A nanobody against the bacterial antiterminator Rof

How does a binder grip a surface that mixes charge with grease? Our site on Rof, a bacterial transcriptional antiterminator, is a set of strands and adjoining loops where long, flexible arginines lie beside acidic and nonpolar residues. Covering nonpolar atoms is usually favorable, but stripping water from a charge is costly unless a partner replaces it.

Here is the target: MVKEADGYQPIDCALHDELLARATLRRPVELSYLDEANEERTVRGRIVDVFARDRAEYLRLEGGLEVRLDKLTRLDGEKVR

And here is the starting nanobody, a VHH of 125 residues: QVQLVESGGGSVQAGGSLRLSCAASGRTDNLPGMAWFRQAPGKERENVAVIERDGTSTYYAESVKGRFTISRDNAKNTVYLQMNSLKPEDTAVYYCAAALFFYPDGYRVSDAAYWGQGTQVTVSS

The two are predicted to dock like this:
Amino acid sequence: MVKEADGYQPIDCALHDELLARATLRRPVELSYLDEANEERTVRGRIVDVFARDRAEYLRLEGGLEVRLDKLTRLDGEKVR
Amino acid sequence: QVQLVESGGGSVQAGGSLRLSCAASGRTDNLPGMAWFRQAPGKERENVAVIERDGTSTYYAESVKGRFTISRDNAKNTVYLQMNSLKPEDTAVYYCAAALFFYPDGYRVSDAAYWGQGTQVTVSS
Repeated sequence: MVKEADGYQPIDCALHDELLARATLRRPVELSYLDEANEERTVRGRIVDVFARDRAEYLRLEGGLEVRLDKLTRLDGEKVR
Repeated sequence: QVQLVESGGGSVQAGGSLRLSCAASGRTDNLPGMAWFRQAPGKERENVAVIERDGTSTYYAESVKGRFTISRDNAKNTVYLQMNSLKPEDTAVYYCAAALFFYPDGYRVSDAAYWGQGTQVTVSS
């Protein structure tokens, strides 16, 4: 009955695989995500890691930005939620 | 480890033009986004324009669209802001900023990793 980390809901396996592929290819991506204020924000960069921490999954962009995967809304312009 | 130096500020009459320059030095190869902000007296600093270092993407605040143009000369490591059709409400200290990420929809103050010291622009009626 351990609560998910801050309400984290695992993402679809296909999306997870896409993120891993992009991290492996090191090509720039454009991500949209919900920030701490629940406002959508768009950033461009390379994914350098996809990892788990505190029962949630994250990606990290080159430069250090971390995005919780269940907060993603778009990947390269296409809705992912 | 990055220095940003603005220049080109000054006083002009409403309707006039100014071109601001921002010379960057130091380790700039990891800075995909460069931006201009401004801060009028008694107001919060606001993003005016953003340019992608190695691409063609730009962003403009609604209040300056059609009047301001951001551009970049990568050989000189310099970013410019061409300001046309200036209005008294454009009076502010203008700041150059550089960031570790590119945000195509504009920057918040917290997104900047480096700031210049600012250059004053005064537009009289």

We number sequentially along each chain, without an antibody numbering scheme. Every structure and outcome here is a computational prediction, untested by experiment.

At the start, the binder's CDR3 loop lies along the target strand from R41 to R44 and reaches target G63, G64 and L65, while CDR2 meets target R44. A script chooses the mutations. Each mutant is built from, and compared with, the best design so far, which we call the parent sequence. Mutations are always in the binder.

Mutant 1. We begin with R108->W in CDR3. The arginine forms a salt bridge with target D35 and rests against target R41, despite their like charges. Predicted binding under this mutation is severely impaired, and we keep the parent sequence. No reliable complex emerges, so there are no new contacts to inspect. Tryptophan cannot form the salt bridge, and its rigid ring may fit poorly where a flexible chain lay.

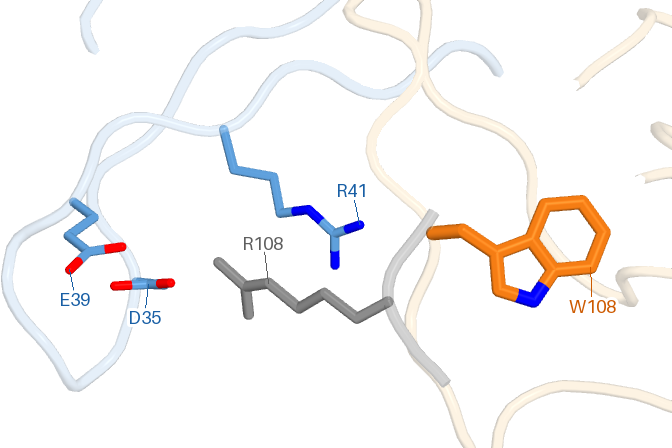
R108->W laid onto the parent's pose near target D35, E39 and R41, with the old side chain gray, the new one orange and target residues blue. Here and below, any dashes link polar atoms that lie close in one sampled model; the text follows the consensus of the predictions, so the two can differ.

Mutant 2. Now take P32->F in CDR1 together with P104->E in CDR3. P32 has no stable contact with the target, while P104 rests on target T42. Bearing both mutations, the binder is predicted to bind more strongly, and this becomes the parent sequence. F32 lies across target P28, R44, G45 and R46, and E104 forms a salt bridge with target R44, though it also comes near the like-charged target E30. Binder N30 gains a hydrogen bond to target E62, and binder L100 settles against the same residue. Among the losses are the links from binder S57 to target R44 and from binder R108 to target D35. Extra buried surface and a new charge pair could both help, and we cannot divide the credit.

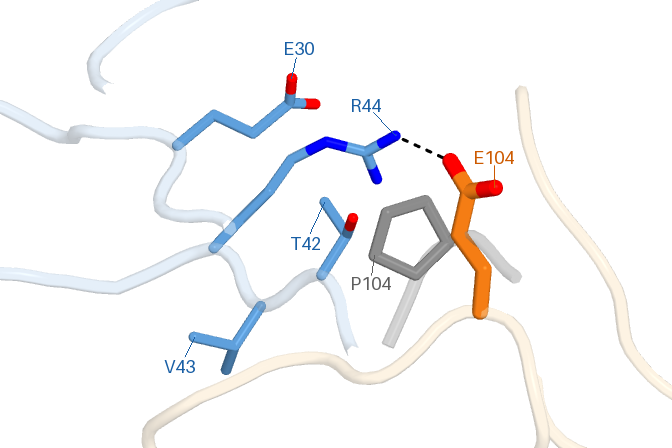
P104->E with target E30, T42, V43 and R44.

Mutant 3. F32->H changes the ring that now covers target P28, R44, G45 and R46. The computed outcome is a large loss of binding, so F32 stays. The model cannot place this mutant with confidence. Histidine is smaller and more polar, and probably makes a poorer cover for a proline, a glycine and the hydrocarbon stems of arginines.

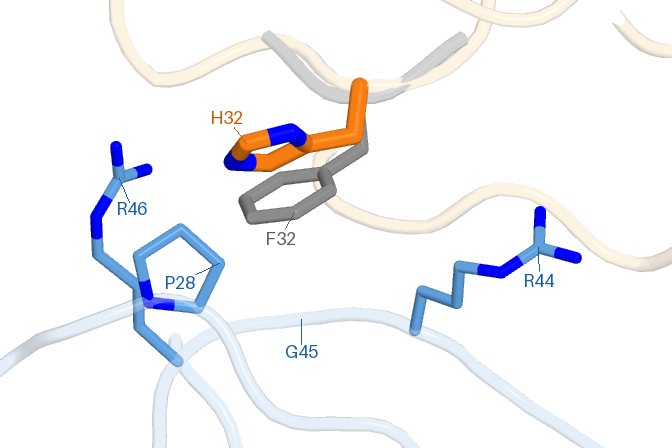
F32->H laid onto the parent's pose, with target P28, R44, G45 and R46.

Mutant 4. E52->Q alters the CDR2 glutamate that forms a salt bridge with target R44. Modeling suggests that this greatly loosens binding, and we retain E52. There is no trustworthy pose. Glutamine keeps nearly the same shape while dropping the charge, so we can infer that the charge matters, even with binder E104 available to the same arginine.

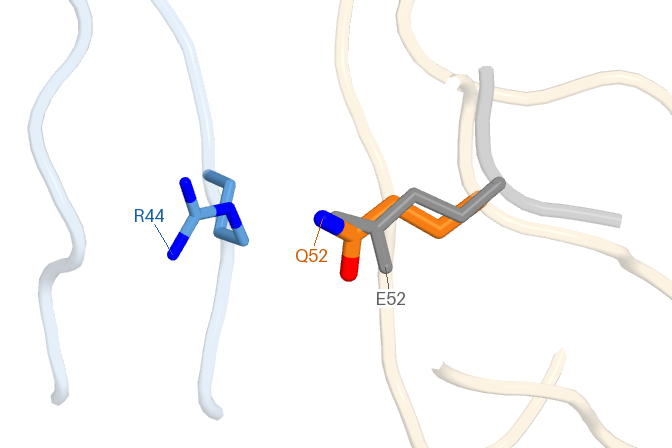
E52->Q with target R44.

Mutant 5. L100->F replaces a CDR3 leucine that leans on target E62 and G63. Against the target, this mutant is predicted to perform worse than the parent sequence, and is set aside. The phenylalanine touches the same residues. Binder S57 regains its hydrogen bond to target R44, while binder E104 loses its close packing there. The ring reaches nothing new, and may nudge the loop out of its preferred fit.

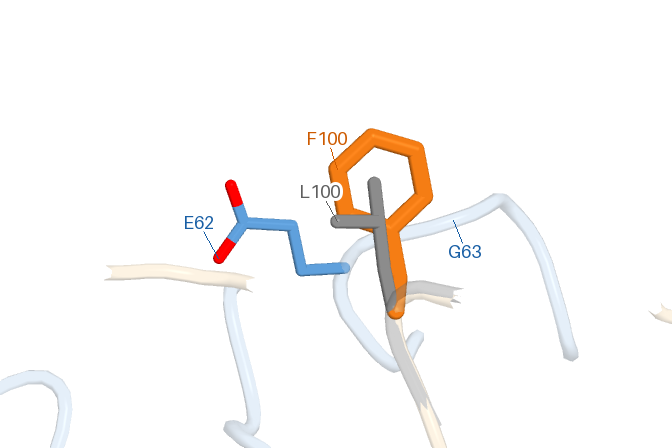
L100->F with target E62 and G63.

Mutant 6. N30->Q lengthens the CDR1 asparagine that touches target E62 and hydrogen bonds to it. Benchmarked against the parent sequence, it ranks lower for predicted binding, so N30 remains. The glutamine only grazes target R46 and E62, and the hydrogen bond is gone. Both side chains end in an amide, so the likely issue is reach: the extra carbon carries that group out of position.

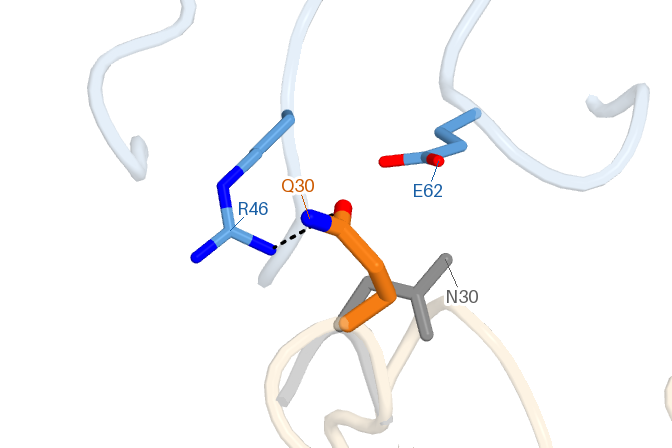
N30->Q with target R46 and E62.

Mutant 7. F32->Q returns us to the phenylalanine over target P28, R44, G45 and R46. Modeled binding under this mutation is badly impaired, and the parent sequence stands. No dependable complex is found. As with histidine, a plausible reading is that a polar group cannot stand in for a broad nonpolar face on this patch.

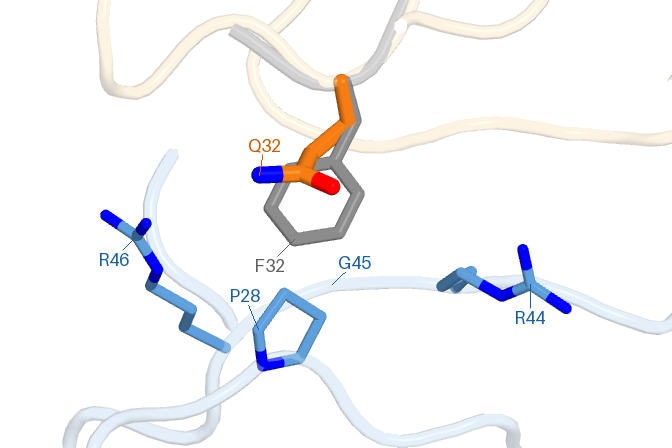
F32->Q with target P28, R44, G45 and R46.

Mutant 8. Here we pair D29->W in CDR1 with E52->W in CDR2. D29 just brushes target R46, and E52 holds its salt bridge with target R44. Bearing these tryptophans, the binder is expected to bind far less strongly, and neither is kept. The model finds no convincing placement. Given E52->Q, losing the charge at position 52 could be explanation enough, so we learn little about position 29.

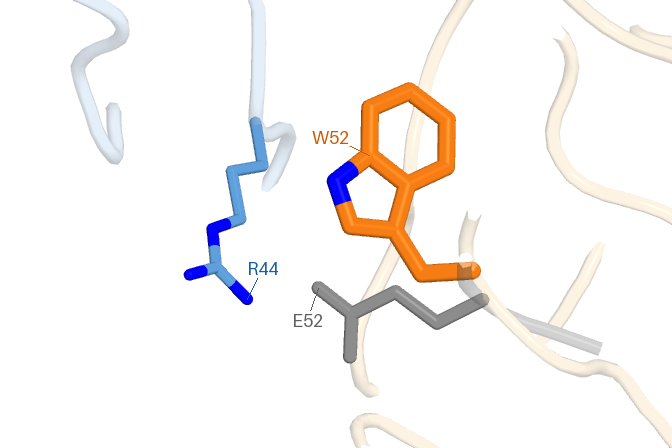
E52->W with target R44.

Mutant 9. F101->Y adds a hydroxyl to the CDR3 ring that sits on target V43, G63 and L65. The predicted outcome is a gain in binding, giving us a new parent sequence. The tyrosine keeps those contacts and also reaches target L61, while binder Y103 now lies against target T42 and L65. We see no hydrogen bond from the new hydroxyl, so the benefit probably comes from the two tyrosines fitting more closely over this nonpolar patch.

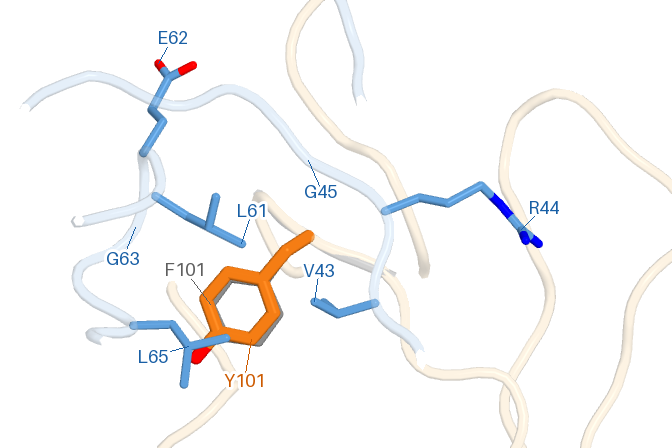
F101->Y with target V43, R44, G45, L61, E62, G63 and L65.

Mutant 10. D111->E extends a CDR3 aspartate that paired with target R41 at the start but has no persistent contact in the current parent. The modeled complex suggests that this loosens binding, and D111 stays. Yet the glutamate forms a salt bridge with target R41, and binder R108 recovers its bridge to target D35. Meanwhile, binder Y103 leaves target L65. Exposed salt bridges compete with water, and these may be worth less than the packing given up.

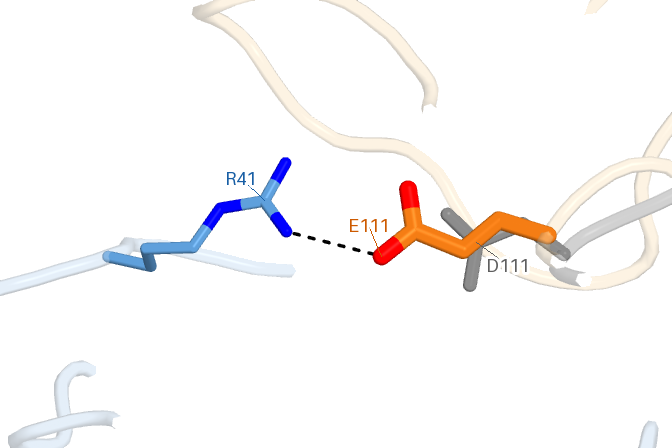
D111->E with target R41.

Mutant 11. G106->L puts a side chain on a CDR3 glycine that only skims target R41. This mutant is predicted to perform far worse than the parent sequence, and we discard it. It has no reliable pose. Leucine in particular may disturb the loop, but the contacts do not tell us why.

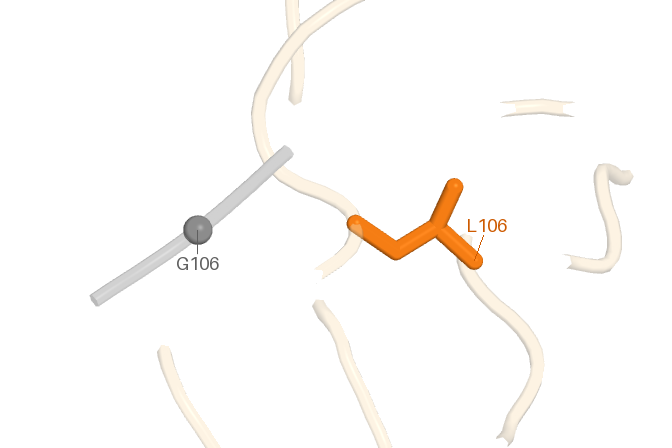
G106->L laid onto the parent's pose, with no target residue close enough to draw.

Mutant 12. L100->H revisits the leucine against target E62 and G63. Next to the parent sequence, it ranks lower for computed binding, so leucine stays. Histidine meets the same residues, but binder Y103 loses touch with target T42. With both a polar and a nonpolar ring falling short, leucine's branched shape seems to suit this spot, perhaps by keeping the rest of CDR3 seated.

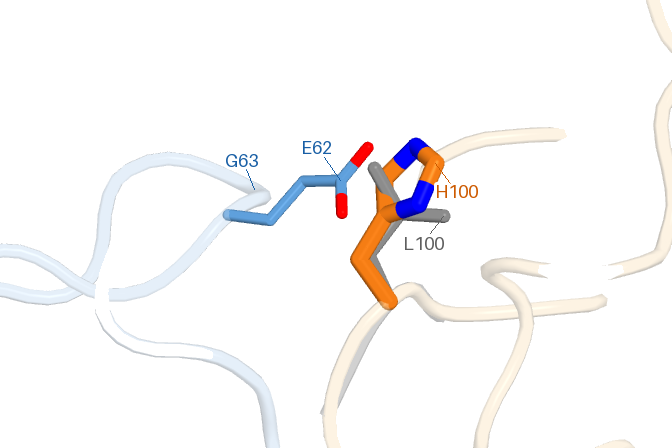
L100->H with target E62 and G63.

Mutant 13. D105->P replaces a CDR3 aspartate that, in this parent, forms a salt bridge with target R41. Predicted binding is sharply impaired, and the mutation is dropped. The proline makes only glancing contact with target E40. Farther away, binder N30 and L100 lose their hold on target E62, and binder F32 leaves target R44. New hydrogen bonds, from binder S57 to target R44 and from binder Y101 to the backbone of target E62, do not compensate. Proline removes a charge and constrains the backbone, which may explain why the changes spread so far.

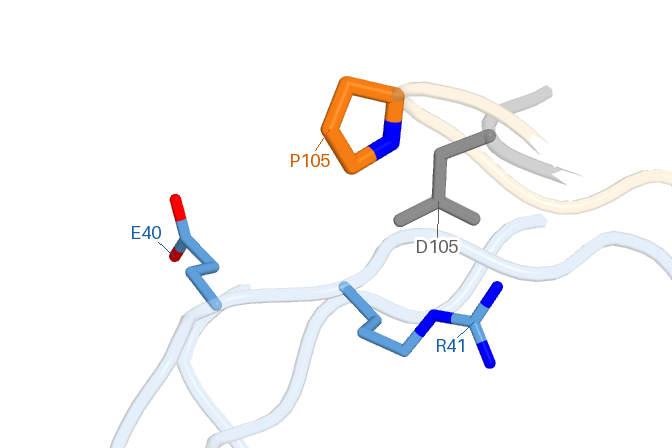
D105->P with target E40 and R41.

Mutant 14. A112->F enlarges a CDR3 alanine that has no lasting contact with the target. With this mutation, the binder is predicted to bind much less strongly, so we keep A112. The model settles on no credible complex. Target contacts offer no explanation, though a large ring could crowd the nanobody's own loop.

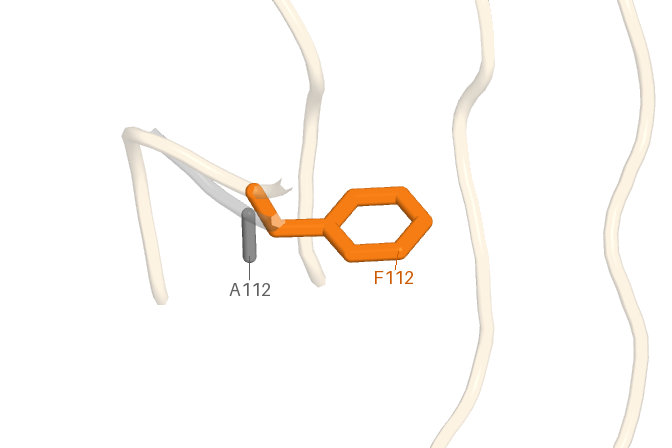
A112->F laid onto the parent's pose, with no target residue near enough to show.

Mutant 15. R53->W changes a CDR2 arginine that likewise makes no regular contact with the target. The modeled outcome is a gain in binding, and this becomes the parent sequence. The tryptophan makes no regular contact either, so the contacts leave the gain unexplained. R53 came near target R46 in mutant 2, and removing a positive charge might ease repulsion, but that is conjecture.

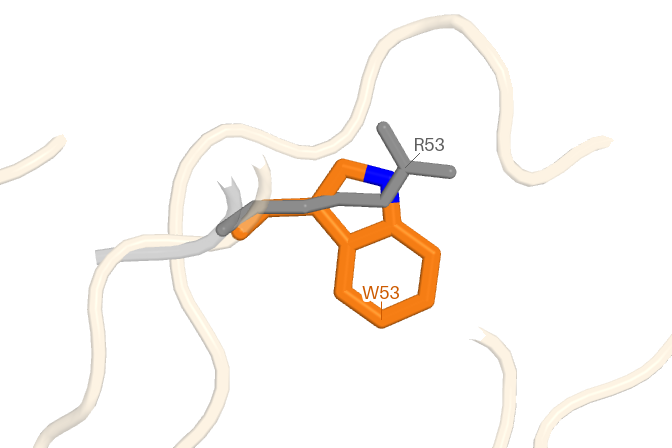
R53->W, with no target residue close enough to draw.

Mutant 16. We combine F32->D with Y103->M in CDR3. F32 covers target P28, R44, G45 and R46. Y103 now hydrogen bonds to target Y33 and packs against it and target R41, T42, V43 and L65. The model suggests that the pair loosens binding, and neither is carried forward. D32 forms a salt bridge with target R46, while M103 touches only target R41 and V43. Binder E104 gains a backbone hydrogen bond with target T42, and binder R108 bridges to target D35. Lost aromatic packing probably outweighs these gains, though we cannot separate the two mutations. The bridge to R46 may be why a pose survives here, unlike with histidine or glutamine at position 32.

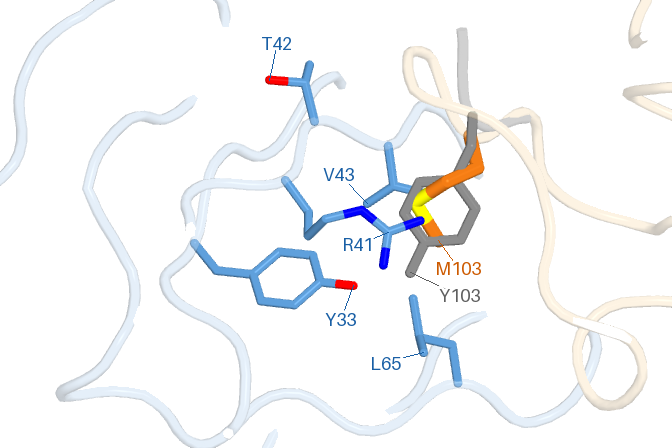
Y103->M with target Y33, R41, T42, V43 and L65.

Mutant 17. Y103->T changes only the tyrosine that spans target Y33, R41, T42, V43 and L65. This mutant is expected to perform worse against the target than the parent sequence, so Y103 stays. Threonine hydrogen bonds to the backbone of target T42. Binder D105 does so too, giving up its salt bridge with target R41, and binder Y101 slips off target V43. Binder R108 engages target D35 and R41. A short polar side chain apparently cannot replace the ring's broad coverage.

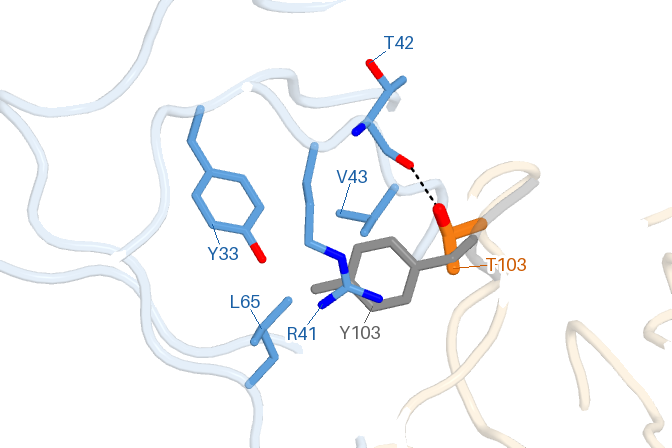
Y103->T with target Y33, R41, T42, V43 and L65.

Mutant 18. G106->Y replaces the glycine whose backbone, in this parent, hydrogen bonds to target R41. Benchmarked against the parent sequence, it ranks about equally for predicted binding, and we keep glycine. The tyrosine preserves the backbone bond and also lies against R41, with no clear benefit. Bulk alone therefore cannot explain the leucine result. A flat ring may suit the arginine better than a branched chain, although the two mutants also have different parents.

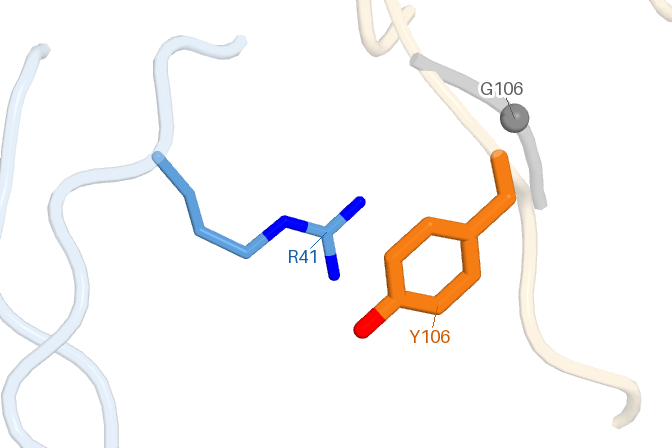
G106->Y with target R41.

Mutant 19. Consider S57->G in CDR2 with F102->G in CDR3. S57 is in faint contact with target R44, while F102 packs against that arginine and shares a backbone-to-backbone hydrogen bond with it. Computed binding under this pair is heavily impaired, and the parent sequence stands. G57 has no stable contact, and G102 keeps the backbone bond but loses the packing. The missing ring is the likelier cause, though either glycine could make its loop too flexible.

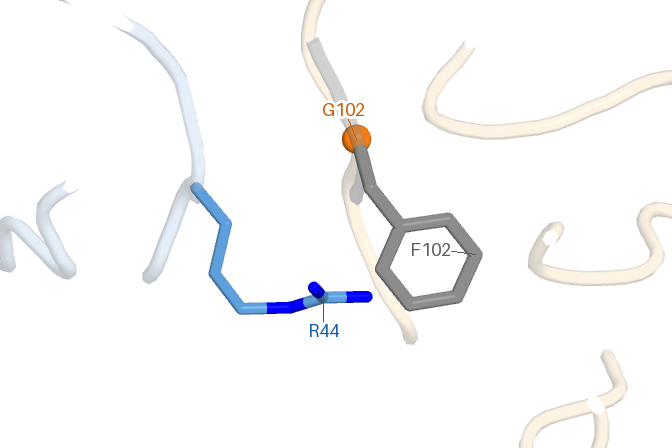
F102->G with target R44.

Our best design is thus mutant 15, carrying P32->F, R53->W, F101->Y and P104->E. Its interface is modeled with confidence, and it is predicted to bind far better than the starting nanobody.

Here is its sequence: QVQLVESGGGSVQAGGSLRLSCAASGRTDNLFGMAWFRQAPGKERENVAVIEWDGTSTYYAESVKGRFTISRDNAKNTVYLQMNSLKPEDTAVYYCAAALYFYEDGYRVSDAAYWGQGTQVTVSS

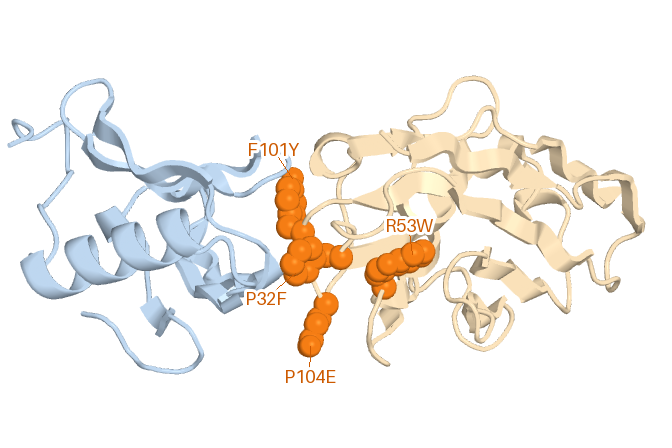
The whole final complex, with the target pale blue, the binder pale orange and the side chains that differ from the start as orange spheres.

So what does this target want? The predictions favor surrounding its arginines with both acids and aromatic rings. Target R44 takes salt bridges from binder E52 and E104, plus packing and a backbone hydrogen bond from binder F102. Target R41 pairs with binder D105 and the backbone of binder G106. Around these, the predictions favor phenylalanine at binder position 32, over target P28 and R44 to R46, and tyrosines at binder positions 101 and 103, over the patch around target V43 and L65. Beside target E62, they favor the binder's short N30 amide and branched L100. They also prefer tryptophan to arginine at binder position 53, for reasons we cannot see.

The predictions argue against neutralizing binder E52, swapping the interface rings for smaller or more polar side chains, or buying exposed salt bridges at the cost of packing. Within CDR3, they disfavor rings at 100, proline at 105, leucine at 106, tryptophan at 108 and phenylalanine at 112, so even a position that scarcely meets the target may not be free to change.